The starting design is a 78-residue minibinder modelled against a bacterial dodecin domain-containing protein, which it holds with two strands and a helix.

Target sequence: MGREQVARVTEIIAESPVGFKEAINVGFTRASKTLRGITGLRVVEQRVSVKDDKIDTYRVRMEVIFILDE

Starting design: GEIFDGNTYDLNGSPEAKRIFPELQDRLLEIAKDIAKKHKGKELIITVEPESPEKPGVFKVEIFLDGELFARITIRIN

Co-folded model of the target and the binder:
């Protein structure tokens, strides 16, 4: 992390049958495999679909914030 | 530059910010489950934004069922 740094924001969508926190963690884990310098996540939108009277999936659209440092 | 207001998980954030984010997600999960039970077969969308910069931990929440606004509520995390 330098003195004059630039951050980029990339949008991802992740989902989990368990809950919103789990979906967020799925997205973070995936982003961490390819992005360096992640400083945060911003949750933009949350979706729930229902099937057969049960929640089918929890979907989260989020912005991954990371430092450009190459 | 980002808003670190509780709907953003800041890896370098204060203990308060780090506490608010997961609590907000827990509250949203409970709301989602309740609405899904009552409105079977409908797609639920929840959007959240801070009410104002002067009110950390207070969020405006809009809930949509099949793309139509169903409710606007305020959530306060203390």
């Amino acid at each position: 992390m330098g003195r004059e740094q630039v951050a980029r924001v990339t949008e991802i969508i992740a989902e989990s049958p368990v809950g919103f926190k789990e979906a967020i963690n799925v997205g973070f884990t995936r982003a961490s495999k390819t992005l360096r310098g992640i400083t945060g996540l911003r949750v933009v939108e949350q979706r729930v679909s229902v099937k057969d009277d049960k929640i089918d999936t929890y979907r989260v659209r989020m912005e991954v914030i990371f430092i450009l440092d190459e | 530059g980002e808003i670190f207001d509780g709907n953003t998980y800041d890896l370098n954030g204060s203990p308060e910010a780090k506490r608010i984010f997961p609590e907000l997600q827990d509250r949203l999960l409970e709301i989602a489950k309740d609405i899904a039970k009552k409105h079977k077969g409908k797609e639920l969308i929840i959007t959240v934004e801070p009410e104002s910069p002067e009110k950390p931990g207070v969020f405006k929440v809009e809930i949509f069922l099949d793309g139509e606004l169903f409710a606007r509520i305020t959530i306060r995390i203390n």

All structures and binding outcomes described here come from computation, not from experiment.

Around the binder's first strand, N7, Y9 and L11 form backbone hydrogen bonds with target V43, L41 and T39. On its second strand, L44 and I46 pair with target V48 and Q46. The binder's helix covers target F20, K21 and I24 and extends to I55 and Y58. Salt bridges join binder D26 to target K21 and binder E43 to target R47. Each mutant is made from the current lead, the best binder so far, which is initially this design.

## Mutant 1: E43H

After E43H, the binder is predicted to bind more loosely. E43, on the second strand, pairs with target R47, and a mostly uncharged histidine would be a poor replacement in that salt bridge. This is an inference, as the mutant cannot be placed reliably on the target.

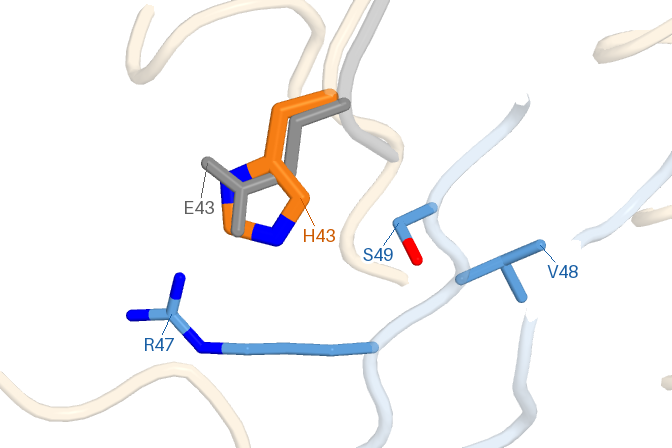
E43H overlaid on the lead's pose near target R47, V48 and S49, with the old side chain gray, the new one orange and target residues blue. Dashes in these pictures mark polar contacts in a single prediction; the text follows the consensus of the predictions, so the two can differ.

## Mutant 2: N7I+L11T

As far as predicted binding goes, N7I+L11T is highly detrimental. In the lead, loop residue N7 hydrogen-bonds to the backbone of target V43, while L11 rests against target F28, I38 and T39. The mutant's placement is uncertain. A small, polar threonine may cover that largely hydrophobic patch poorly, but the two mutations are not separated.

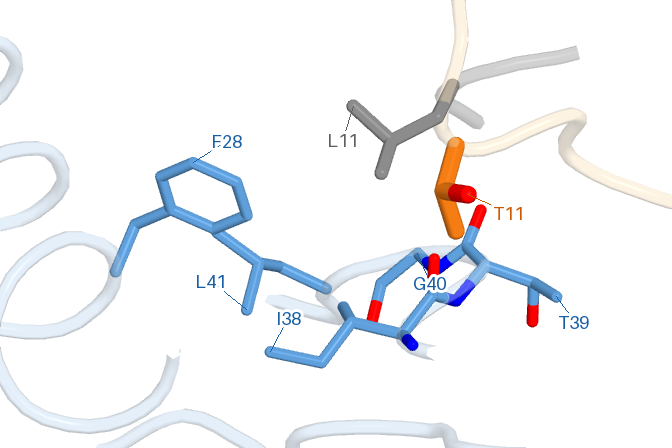
L11T superimposed on the lead's pose, with target F28, I38, T39 and L41.

## Mutant 3: D26W

The computed verdict on D26W is that it strongly destabilizes binding. D26, on the helix, offers its negative charge to target K21. Tryptophan removes that charge and adds a bulky ring at a polar site. Either could matter, and there is no dependable model of the complex to distinguish them.

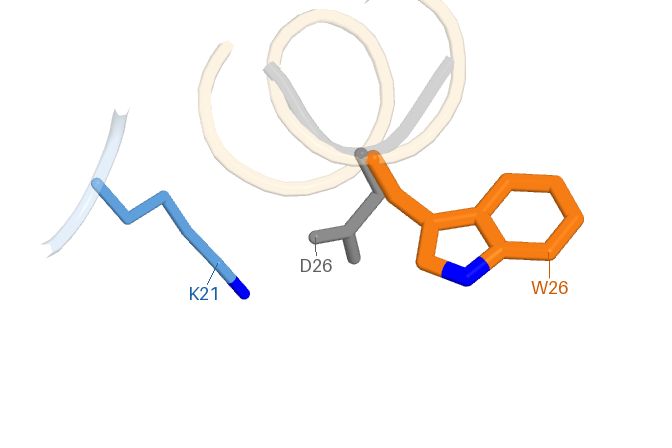
D26W beside target K21, overlaid on the lead's pose.

## Mutant 4: K33T

Due to K33T, the interaction is expected to be undermined. Helix residue K33 only grazes target I55 and Y58, and the mutant has no well-defined bound position, so the contacts explain little. Threonine's weaker preference for helices may contribute.

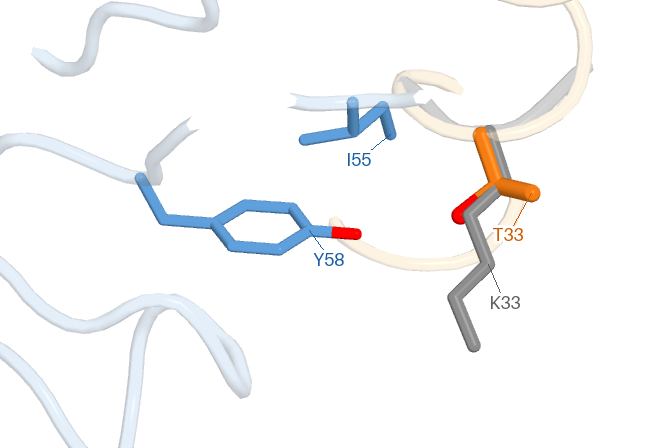
K33T set on the lead's pose, near target I55 and Y58.

## Mutant 5: E2H+I45V

Predicted binding after E2H+I45V is worse than that of the current lead. Loop residue E2 makes no lasting contact, whereas I45, on the second strand, lies against target E45 and R47. Valine shortens that side chain, but without a trustworthy pose the loss cannot be assigned to either mutation.

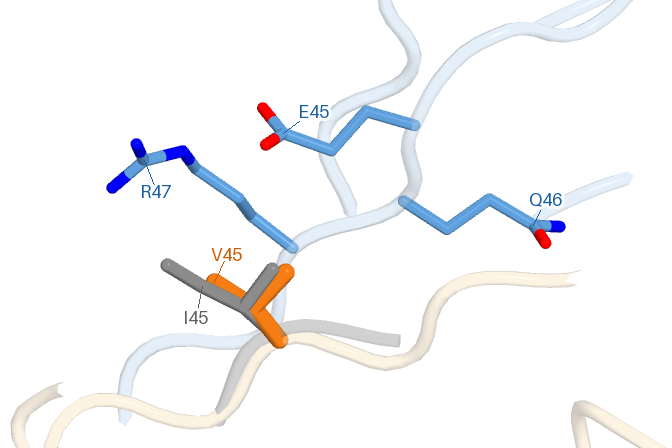
I45V overlaid on the lead's pose, with target E45, Q46 and R47.

## Mutant 6: D26Y+L28W

After D26Y+L28W, the binder is expected to hold the target less tightly. Both positions lie on the helix, where D26 pairs with target K21 and L28 meets target F20. Tyrosine cannot form the salt bridge, and tryptophan may crowd the phenylalanine. Both explanations are tentative because the bound arrangement is unresolved.

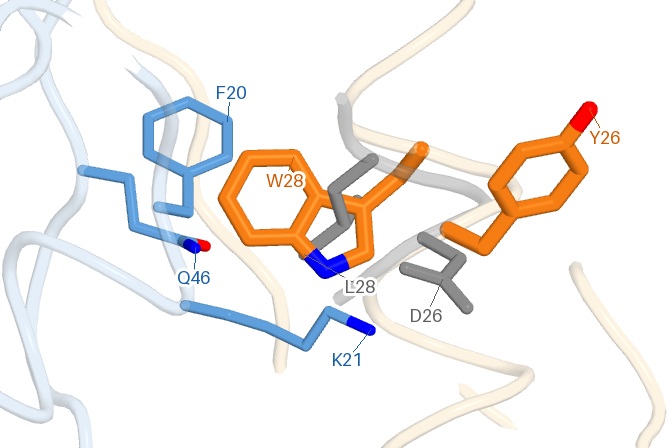
D26Y and L28W superimposed on the lead's pose, with target F20, K21 and Q46.

## Mutant 7: A32L

For binding to the target, A32L is predicted to be severely detrimental. The methyl group of A32 sits against target F20, suggesting that the helix approaches closely here. Leucine is also hydrophobic but probably too large for the space, although the mutant's pose is too uncertain to confirm a clash.

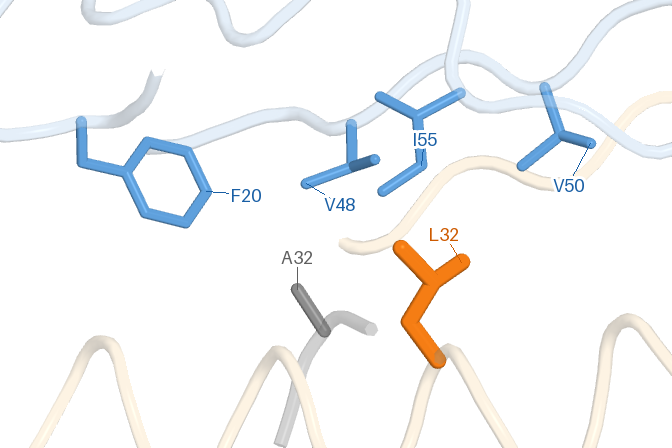
A32L among target F20, V48, V50 and I55.

## Mutant 8: L11F+L44K

The change L11F+L44K is computed to destabilize binding. In the lead, L11 occupies the patch around target F28 and I38, and L44 leans on target V48. Phenylalanine may be a poor shape for the first site, while lysine brings charge to the nonpolar second. No reliable complex emerges to show which matters more.

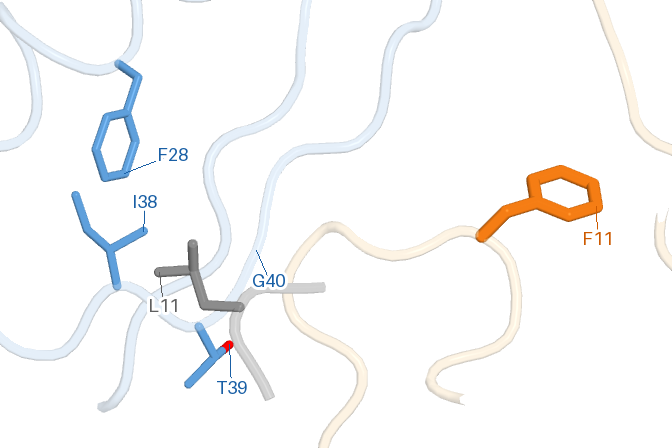
L11F overlaid on the lead's pose, with target F28, I38, T39 and G40.

## Mutant 9: G41V

Due to G41V, the modelled interaction is greatly reinforced. Like the glycine before it, this loop valine only brushes target V50. Its neighbour K42, however, gains a backbone hydrogen bond with V50, extending the pairing along the second strand. Binder N7 and Y9 also settle against target V43 and L41, while binder K40 leaves target D53. Replacing a flexible glycine plausibly restricts the loop to a shape suited to pairing. This mutant becomes the current lead.

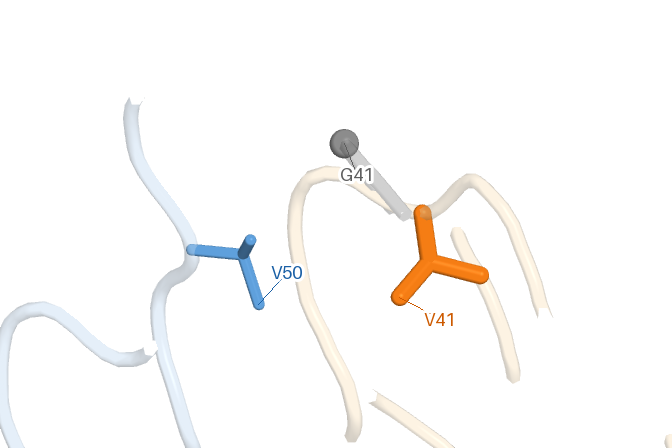
G41V near target V50, with the previous binder overlaid on the new pose.

## Mutant 10: L44R

Binding after L44R is predicted to be far worse than that of the current lead. L44 meets target V48 through both backbone and side chain. The mutant cannot be positioned with confidence, but arginine, like lysine earlier, would put a charge against a hydrophobic surface. Here the effect belongs to position 44 alone.

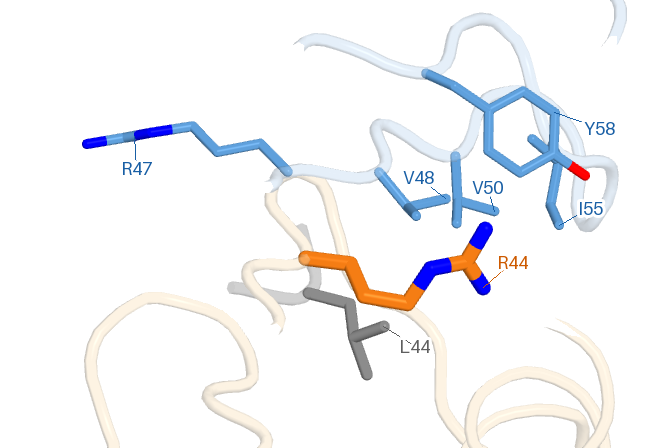
L44R set on the lead's pose, with target R47, V48, V50, I55 and Y58.

## Mutant 11: L44N+I46Y

After L44N+I46Y, the binder is expected to bind much more loosely. These second-strand residues present aliphatic side chains to target V48 and F20, respectively. Asparagine is polar and less suited to strands, and tyrosine may be too bulky beside F20. With no dependable pose, their contributions remain unresolved.

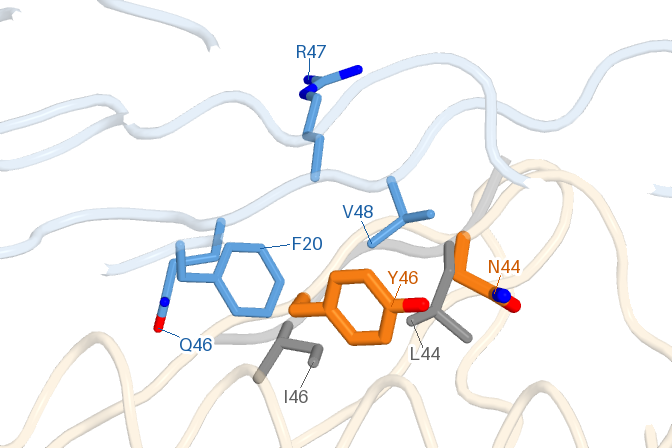
L44N and I46Y overlaid on the lead's pose, with target F20, Q46, R47 and V48.

## Mutant 12: Y9S

As far as predicted binding goes, Y9S is neutral. Serine gives up the tyrosine's side-chain contact with target L41 but keeps the backbone hydrogen bond to it. This first-strand position therefore seems to act chiefly through its main chain. The lead retains Y9.

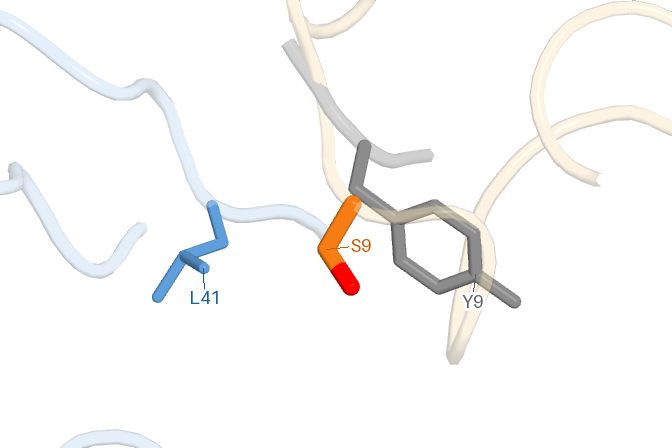
Y9S beside target L41.

## Mutant 13: F4D+D26Y

The computed verdict on F4D+D26Y is that it destabilizes binding. Loop residue F4 touches target I65 in the lead, and D26 pairs with target K21, but neither replacement keeps a steady contact. Packing also lapses between binder Y9 and target L41, and between binder Q25 and target K21. Every mutant lacking D26 so far fares worse, which supports a role for its charge, though F4D may share responsibility.

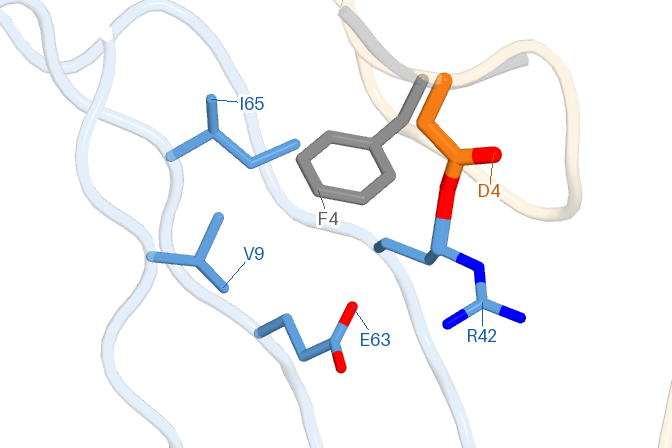
F4D with target V9, R42, E63 and I65.

## Mutant 14: N12F+I45V

With N12F+I45V, the modelled interaction is essentially undisturbed. Loop residue N12 only skims target T39, and phenylalanine finds no lasting partner. Binder V45 still reaches target E45 and R47, so the shorter side chain appears sufficient. This casts some suspicion on E2H in mutant 5, although the backgrounds differ. Neither mutation is kept.

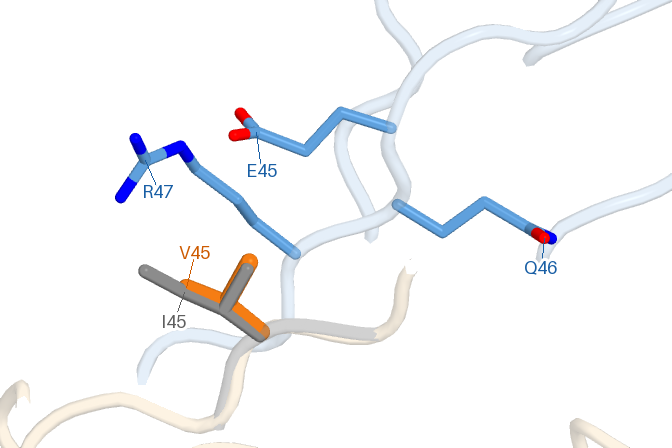
I45V alongside target E45, Q46 and R47.

## Mutant 15: N7R+L44M

Expected binding after N7R+L44M is on par with that of the current lead, which stays in place. Binder R7 preserves the backbone pairing with target V43 and lies against target R42, at the possible cost of bringing positive charges together. Binder T8 loses its contact with R42. M44 keeps both of leucine's interactions with target V48, consistent with a need for hydrophobic character there.

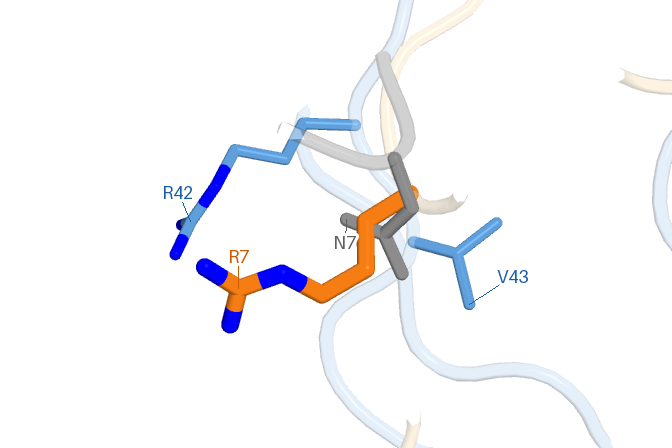
N7R with target R42 and V43.

## Mutant 16: L29T+A36V

After L29T+A36V, the binder is predicted to bind tighter. On the helix, T29 retains leucine's contact with target Y58, adds one with G19 and hydrogen-bonds to the backbone of F20. V36 reaches target V50 as well as I55, which alanine already touched. The new hydrogen bond and fuller packing may both help, but neither mutation is tested alone.

Elsewhere, binder P22 meets target K21, and binder D26 comes near the like-charged target E22. Binder T8, A32 and I45 lose contact with target R42, F20 and E45, respectively. Both mutations are carried into the new lead.

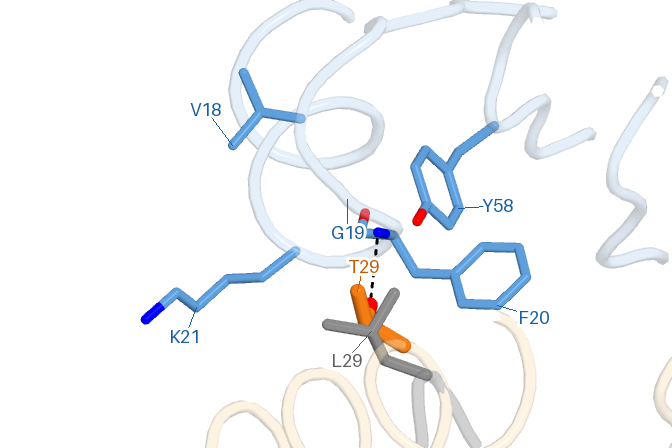
L29T with target V18, G19, F20, K21 and Y58.

## Mutant 17: L44I

For binding to the target, L44I is predicted to be neutral. Isoleucine maintains the backbone pairing and side-chain contact with target V48, as expected of a similar hydrophobic residue. An added contact between binder V36 and target K54 brings no clear benefit, and the lead keeps L44.

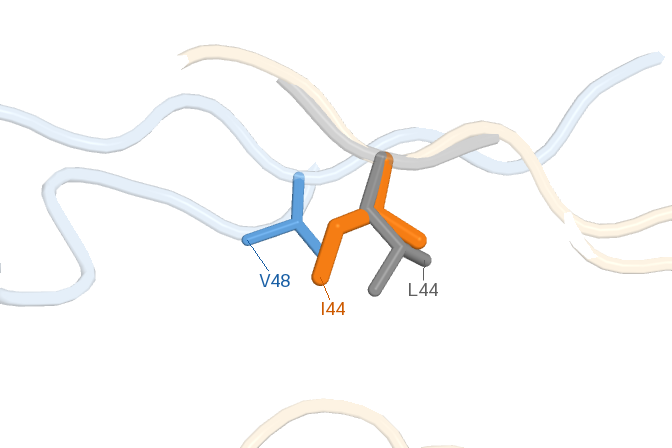
L44I beside target V48.

## The best design and the target's preferences

The best design is L29T+A36V+G41V, reached in mutant 16 and predicted to bind far better than the start.

Final sequence: GEIFDGNTYDLNGSPEAKRIFPELQDRLTEIAKDIVKKHKVKELIITVEPESPEKPGVFKVEIFLDGELFARITIRIN

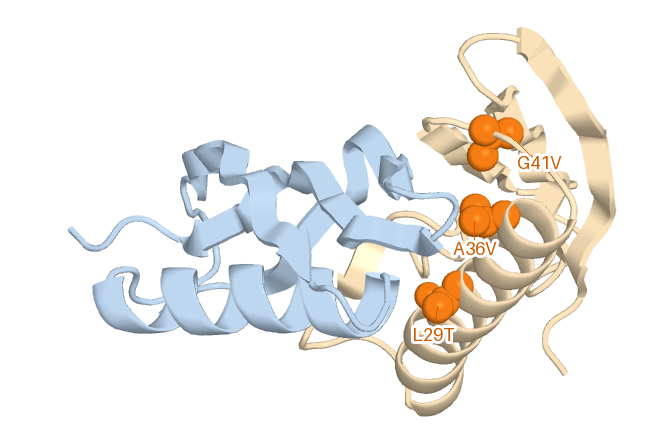
The whole final complex, with the target pale blue, the binder pale orange and the side chains changed by L29T, A36V and G41V as orange spheres.

The predictions favor a binder that pairs backbones along both edges of the site: positions 7, 9 and 11 with target V43, L41 and T39, and positions 42, 44 and 46 with target V50, V48 and Q46. Valine in place of glycine at binder position 41 gives the largest predicted gain, apparently by supporting that pairing. Position 44 calls for a hydrophobic side chain such as leucine, isoleucine or methionine. Leucine at 11 and 28 and isoleucine at 46 are the safer choices, though alternatives appear only in double mutants. Positions 7, 9 and 12 seem more permissive.

On the binder's helix, the models favor aspartate at 26 facing target K21, a small residue at 32, and threonine at 29 together with valine at 36. Lysine at 33 is preferred to threonine, for unclear reasons. On the second strand, glutamate at 43 suits target R47. The changes the models disfavor most clearly are removing either salt bridge, adding bulk beside target F20, and placing a charged or polar side chain against target V48.